The target is a DUF4123 domain-containing protein from Vibrio, possibly a single domain of it.

Target sequence: MMHADLPDFKPADGELLYLILDGNSIDDIGVNLYALENGVNAVSLYANTALTNLNEISPWVLEFQPDKQPKIFEWVIENQYFDKGFAWLLSSQATLYDIAQHFRQLAVVNSPYMGELIFRLPDARIAYPLLKEHIASGQTRLVGPIRTMYFRQEQQWASLTAPKQSDNTSLYTLTDSDVTILENIATKAFATKLEAHINTYFPNSFENTLQPKAETLIVKAKELGFTTERAVYYYANVIGHLGADFQQNPQHKTITQLVNNPSTQTPEQRIEKAAALAKAFTLGVNHV

Starting minibinder: MEGLVLTILKYFDSYNYFVGFIVYAFKEGKQTTYIVTKNGKVFVDGKEVKDEEFLNLLKSLAEKVEKEDKDFRAYFENGKLVIEEL

Co-folded model of the target and the binder:
Amino acid sequence: MMHADLPDFKPADGELLYLILDGNSIDDIGVNLYALENGVNAVSLYANTALTNLNEISPWVLEFQPDKQPKIFEWVIENQYFDKGFAWLLSSQATLYDIAQHFRQLAVVNSPYMGELIFRLPDARIAYPLLKEHIASGQTRLVGPIRTMYFRQEQQWASLTAPKQSDNTSLYTLTDSDVTILENIATKAFATKLEAHINTYFPNSFENTLQPKAETLIVKAKELGFTTERAVYYYANVIGHLGADFQQNPQHKTITQLVNNPSTQTPEQRIEKAAALAKAFTLGVNHV
Amino acid sequence: MEGLVLTILKYFDSYNYFVGFIVYAFKEGKQTTYIVTKNGKVFVDGKEVKDEEFLNLLKSLAEKVEKEDKDFRAYFENGKLVIEEL
Repeated sequence: MMHADLPDFKPADGELLYLILDGNSIDDIGVNLYALENGVNAVSLYANTALTNLNEISPWVLEFQPDKQPKIFEWVIENQYFDKGFAWLLSSQATLYDIAQHFRQLAVVNSPYMGELIFRLPDARIAYPLLKEHIASGQTRLVGPIRTMYFRQEQQWASLTAPKQSDNTSLYTLTDSDVTILENIATKAFATKLEAHINTYFPNSFENTLQPKAETLIVKAKELGFTTERAVYYYANVIGHLGADFQQNPQHKTITQLVNNPSTQTPEQRIEKAAALAKAFTLGVNHV
Repeated sequence: MEGLVLTILKYFDSYNYFVGFIVYAFKEGKQTTYIVTKNGKVFVDGKEVKDEEFLNLLKSLAEKVEKEDKDFRAYFENGKLVIEEL
């Protein structure tokens, strides 16, 4: 039975269940939803908003009952979207459009460190840790009209129940705790992308303990002044081509100087050049 | 400000949404990285910078980056600000 794998949840009387899908991770959500079921009530969160130019990666919210949308449910299960953190469930007395409005009003938030930012609360990997902390501390702005939330965590269902709801629509400002949680999420997400990069381009250059190695590379790169994702990718390329001990090899003195020594060139310029030289050395081609 | 070389460029989030500017300040063999927000606030290591002369310089460079959609290097030569495209 397909719904044998669902959480043991029942919305309270007068509440609806909603499925939230991450358009950044799942391709063609709208196409799949409407091909799988007739008459699905679904909303693309960025459509017809200030973020409409990002609609291709928009999160989606839909009214959902596994028995009434069995093909959508099967599609989500077969692709492991709950386990991957690309899907989650919530229940509320609020309508689809009130739920969508809540997420839309939070799509941009204020950061004390960066000004206004895109905020991806519909992403389960963000929502679970943040909403868990906010519920525990009695904060209601991110919870909004939501009462119960269901997340797949480490191959088990976790539920959160918010004792209070809010109809507050003011611009939200991230707290220091929020920023810390988001930074941890972002670091782990980038480490996953970096690991995939390493596996694609350097499958035999790193030992089989890739996740700790990717996180170690990120930390090391930041210590050297390589803080952007692009710069960290180039740093990983240098390591992938030459090995982690390249600085001990006199043949790589120029590359070592580019990596270690700030100059009037940007960190990105320095590390891009270092990566190009490392690649040339591996291919057996010396360019002056 | 003598010996200081600034490089400023647009800064984008992971969705390629423009969120401000990154500034690399190089002086005496050391690099300091600043973030300039869209509203003109300046941060280093998460702490707001309040030196008004430096803030005004970075704000004017940020305006130039946004208007011309180009990256710039800025430095002082004989007390005069020099701005170059990268």

Every structure and binding effect described here is predicted by computation, not measured.

## Round 1: positions 5 and 26

Does V5->L/F26->L undermine what the starting design does well? Yes, predicted binding falls sharply. The binder's V5, on strand 1, rests against target T264, while F26, on strand 2, covers the target loop at P262, S263 and T264. With leucine at both positions, no reliable pose emerges. Enlarging the valine and flattening out no longer being possible for the ringless residue 26 could each spoil the fit, so we cannot single out either mutation.

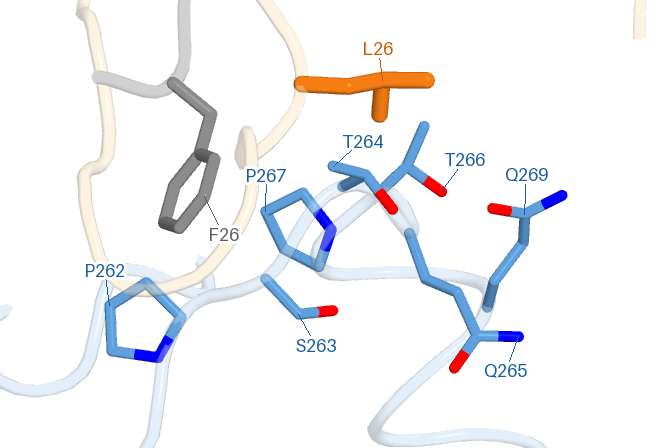
F26->L laid onto the earlier pose near target P262, S263 and T264, with the old side chain gray, the new one orange and target residues blue. Dashes in these pictures mark polar contacts in a single prediction; a bond that most other predictions lack is treated as absent in the text.

## Round 2: positions 14 and 43

If we swap in S14->E/F43->N, does the binder hold on any differently? Yes, it is predicted to hold better. On binder strand 4, F43 lies against target Y113, whereas asparagine hydrogen-bonds to that residue's backbone. The binder's loop residue S14 has no lasting contact, and glutamate there brings a like charge near target E229, normally a cost. Elsewhere, binder T37 gains target G115 and binder Y24 loses target E268. Neither mutation can take sole credit, and both enter the current lead.

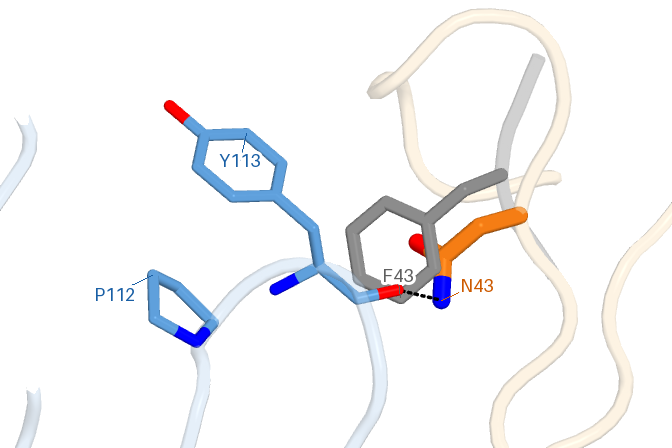
F43->N beside target P112 and Y113.

## Round 3: position 19

Would you call V19->Y beneficial, detrimental or neutral? Detrimental, by prediction. Valine on binder strand 2 meets target M114 and L117, and so does tyrosine, so the contacts do not explain the loss. Perhaps a large ring with a polar tip fits this greasy patch less comfortably than a compact side chain. V19 stays.

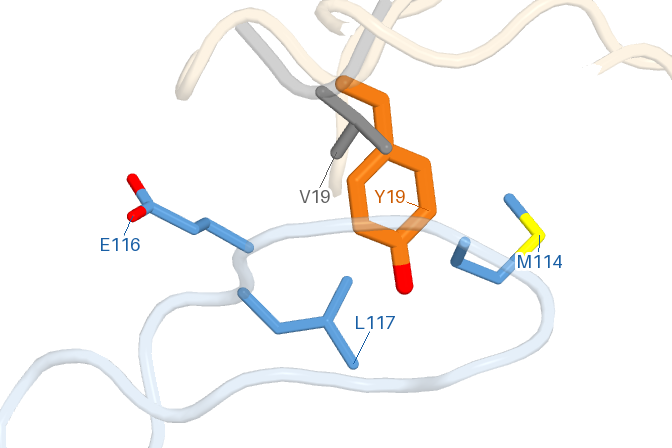
V19->Y near target M114, E116 and L117.

## Round 4: position 17

In what direction, if any, would Y17->V move binding? Predicted binding stays about where it is. From a binder loop, tyrosine reaches target L51, L117 and I118, while valine touches L54 and I118. Binder Y15 also loses target I118 and T37 loses G115, but E14 is no longer close to target E229. This hydrophobic patch seems to accept either side chain, and the current lead keeps tyrosine.

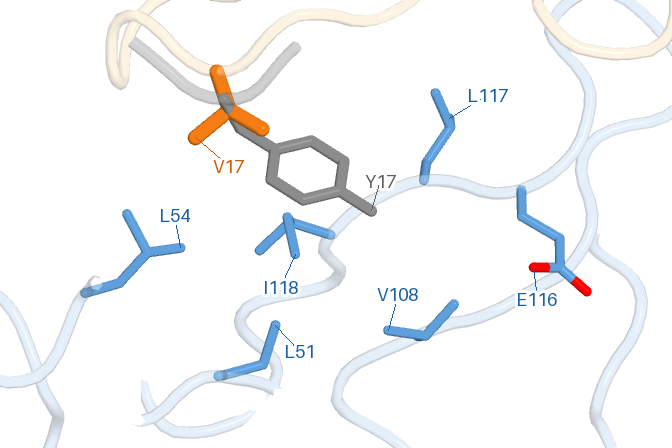
Y17->V among target L51, L54, L117 and I118.

## Round 5: position 73

Does R73->N undermine the current lead? Yes, the predicted loss is large. Arginine on binder strand 5 only grazes target T264 here, though it hydrogen-bonds to that backbone in the starting design. With asparagine, the binder has no dependable placement. The shorter side chain may fail to reach the loop, but so light a contact hardly explains so large a drop.

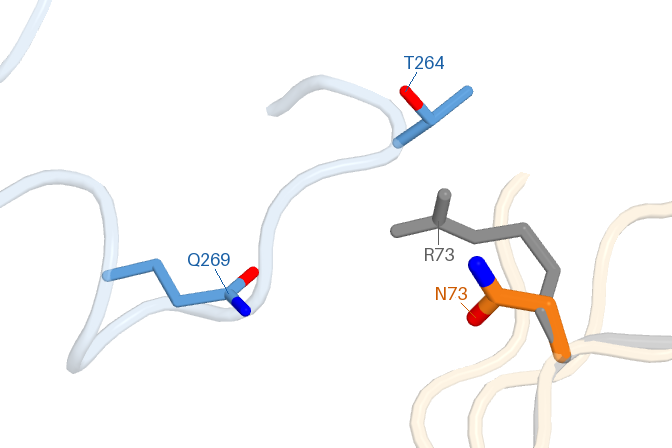
R73->N laid onto the earlier pose near target T264 and Q269.

## Round 6: positions 24 and 37

With Y24->K/T37->D swapped in, does the grip change? Yes, it is predicted to be far weaker, and the pose becomes uncertain. Binder Y24, on strand 2, lies over target T266 and P267, and T37, on strand 3, touches target M114 and G115. Both mutations put charges against uncharged surface, where shedding water is costly. Either or both could be responsible.

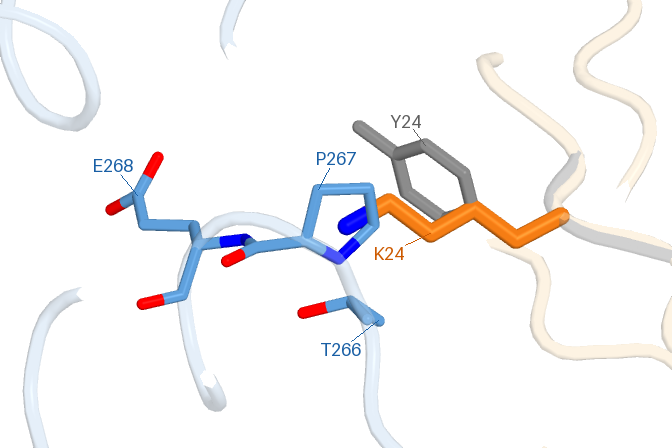
Y24->K laid onto the earlier pose beside target T266, P267 and E268.

## Round 7: position 35

Is I35->T helpful, harmful or neutral? Neutral, as modelled. Isoleucine on binder strand 3 presses against target M114, which the smaller, more polar threonine only brushes. Other binder residues also contact this methionine, which may make the loss affordable. With nothing gained, I35 remains.

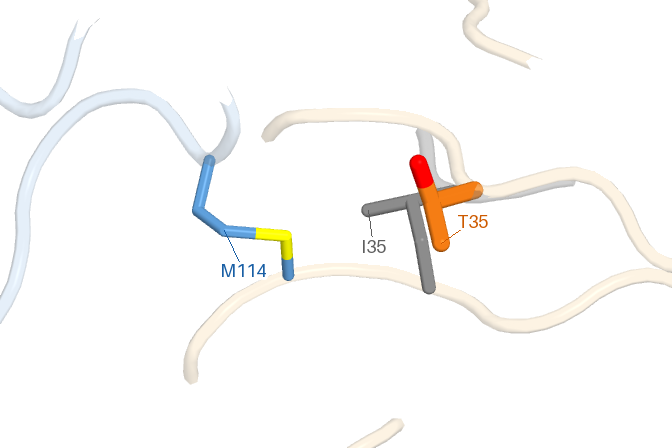
I35->T next to target M114.

## Round 8: position 31

Which way, if at all, does Q31->Y move binding? Neither way, to judge by the prediction. Glutamine on binder strand 3 sits against target P262 and P267. Tyrosine keeps both and adds hydrogen bonds to target R270 and the backbones of S263 and Q265, while binder E14 no longer lies near target E229. The contacts look better than the outcome, possibly because the new bonds merely replace bonds to water. Q31 stays.

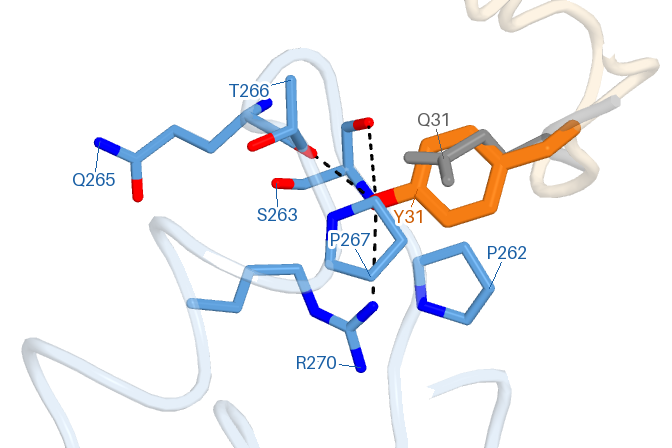
Q31->Y among target P262, S263, Q265, P267 and R270.

## Round 9: position 15

Does Y15->I undercut what the current lead does well? Yes, severely in the prediction. This binder loop tyrosine spans target N24, I57, I118 and R120, and isoleucine leaves no convincing pose. A broad ring with a hydroxyl plausibly suits this mixture of polar and greasy neighbours in a way that a short hydrocarbon cannot.

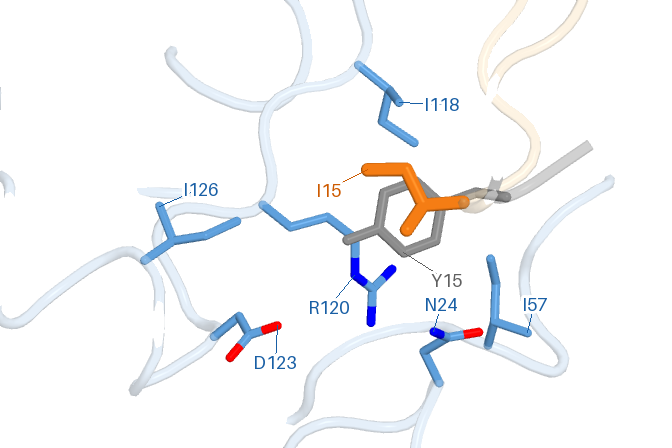
Y15->I laid onto the earlier pose among target N24, I57, I118 and R120.

## Round 10: position 43

If we swap in N43->L, does the binder hold differently? Yes, the predicted hold improves. On binder strand 4, asparagine's hydrogen bond to the backbone of target Y113 gives way to leucine nestling against that residue, although binder T37 loses target M114. Nonpolar contact appears to be worth more here than that bond. L43 joins E14 in the current lead.

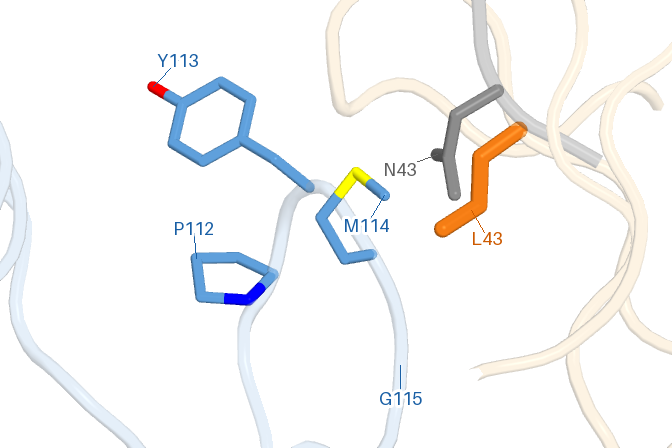
N43->L beside target P112, Y113, M114 and G115.

## Round 11: position 26

How would you label F26->M: beneficial, detrimental or neutral? Strongly detrimental, the prediction says. The ring on binder strand 2 covers target P262, S263 and T264, and with methionine no trustworthy pose is found. Methionine is hydrophobic too, so the rigid, flat shape probably matters. That fits round 1, but this time the mutation stands alone.

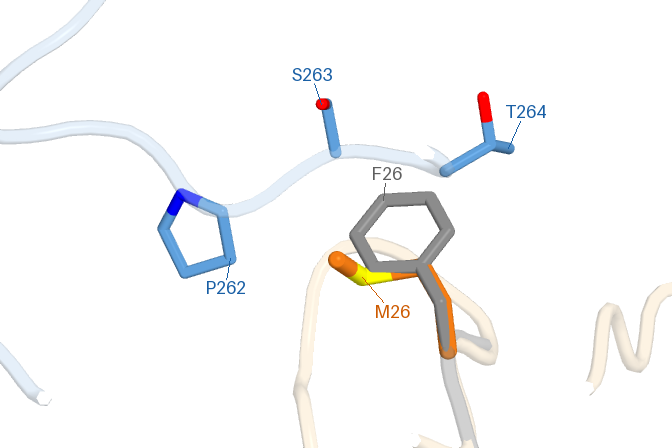
F26->M laid onto the earlier pose against target P262, S263 and T264.

## Round 12: position 19

In what direction would V19->I shift binding, if any? The computed result is essentially unchanged. In the current lead, this valine on binder strand 2 touches target M114, and isoleucine touches L117 instead, trading one greasy neighbour for another. Set beside round 3, this suggests that the site prefers compact, branched side chains. Valine is retained.

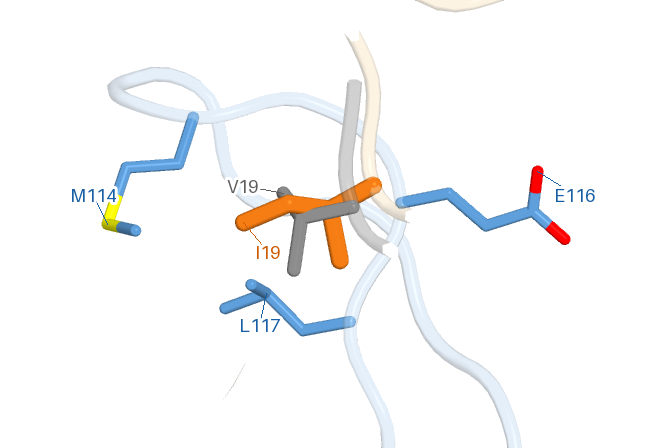
V19->I near target M114, E116 and L117.

## Round 13: position 7

Does T7->Y undermine the current lead's hold? Yes, predicted binding drops steeply. Threonine on binder strand 1 fits against target T266, whereas the tyrosine variant has no well-defined position on the target. A likely reading is that the strand lies too close to the target loop to leave room for a ring.

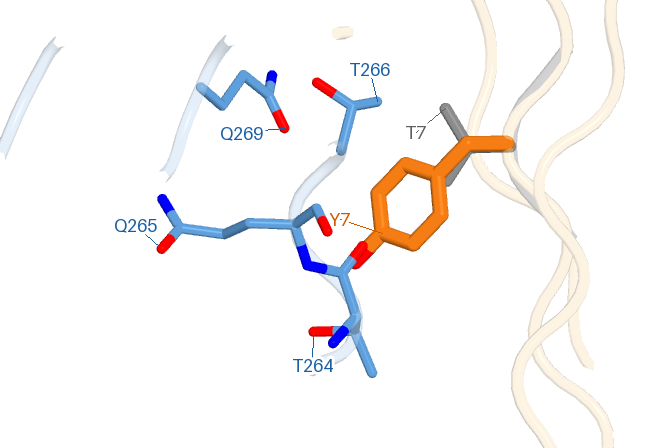
T7->Y laid onto the earlier pose near target T264, Q265 and T266.

## Round 14: position 73

Swap in R73->Q, and does the binder hold any differently? Yes, it is expected to hold better. From binder strand 5, both arginine and glutamine hydrogen-bond to the backbone of target T264, so the contacts alone do not explain the gain. Glutamine, one carbon longer than the asparagine of round 5, may supply enough reach without arginine's charge and flexibility. Q73 is carried forward.

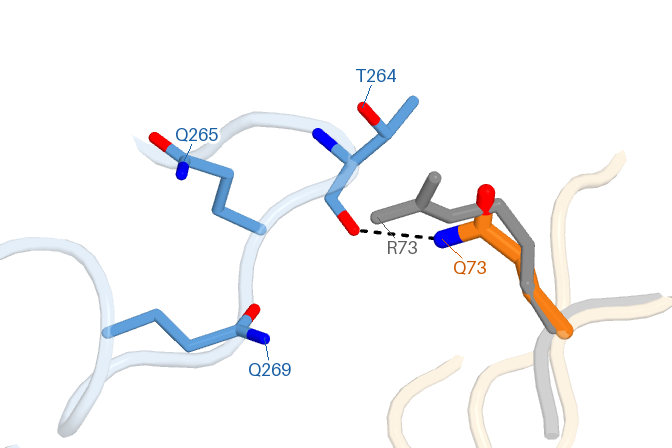
R73->Q near target T264, Q265 and Q269.

## Round 15: positions 17 and 46

Is Y17->P/G46->Y beneficial, detrimental or neutral? Very detrimental by prediction, and the binder adopts a different pose. Binder Y17 covers target L51, L54, L117 and I118, but proline meets M114 instead. Binder G46 skims target P112 and Y113, while its replacement just brushes E183. Adding proline or removing glycine can each reshape a loop, and both sites are in loops, so the cause stays open.

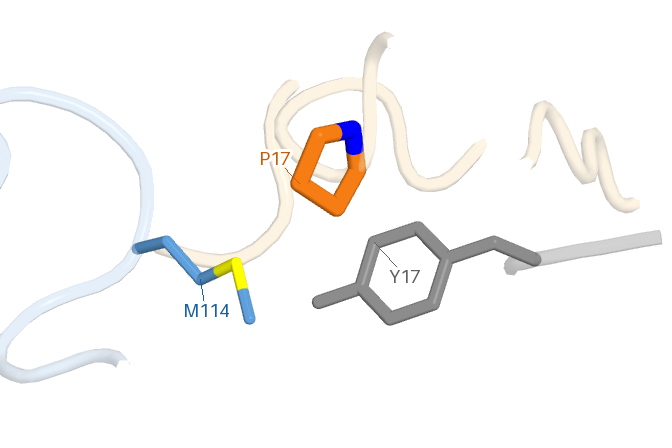
Y17->P near target M114, with the old binder laid onto the new pose.

## Round 16: position 73

Which way, if any, does Q73->S move binding? Downward, in the prediction. Glutamine on binder strand 5 hydrogen-bonds to the backbone of target T264, while serine makes no stable contact. Binder Q31 gains a bond to the backbone of target Q265, apparently too little to compensate. Reach again seems to matter, though length alone cannot explain why asparagine costs more in round 5.

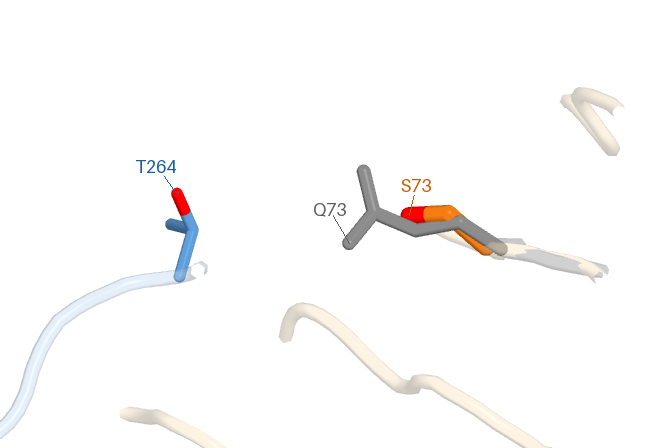
Q73->S beside target T264.

## The resulting design

The best design overall is the one from round 14, which differs from the start by S14->E/F43->L/R73->Q. It is predicted to bind far better than the starting design, with a confidently modelled interface.

Final sequence: MEGLVLTILKYFDEYNYFVGFIVYAFKEGKQTTYIVTKNGKVLVDGKEVKDEEFLNLLKSLAEKVEKEDKDFQAYFENGKLVIEEL

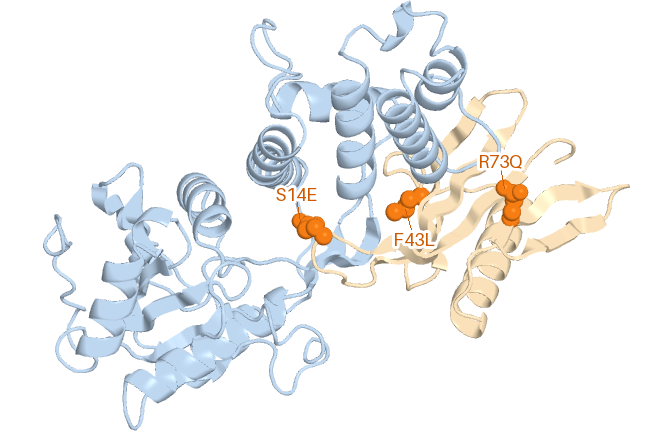
The whole final complex, with the target pale blue, the binder pale orange and side chains that differ from the start as orange spheres.

## What this target wants

The predictions favor a binder that covers two regions. Along target P262 to P267, they favor an aromatic ring at binder position 26, a small side chain at 7, and glutamine at 73 to reach the T264 backbone. Binder V5 and Y24 also line this stretch, though each is changed only as part of a pair.

Around target Y113 to R120 and the neighbouring loops, they favor tyrosine at binder position 15, valine or isoleucine at 19, and leucine over asparagine at 43. There is some freedom elsewhere, since 17 accepts valine, 35 threonine and 31 tyrosine. The value of E14 on its own is unknown.

They argue against removing the rings at binder positions 15 and 26, placing tyrosine at 7 or 19, and shortening 73 to asparagine or serine. As pairs, the charges at 24 and 37, and proline at 17 with tyrosine at 46, are also disfavored. Throughout, a well-fitting shape appears to count for more than extra hydrogen bonds.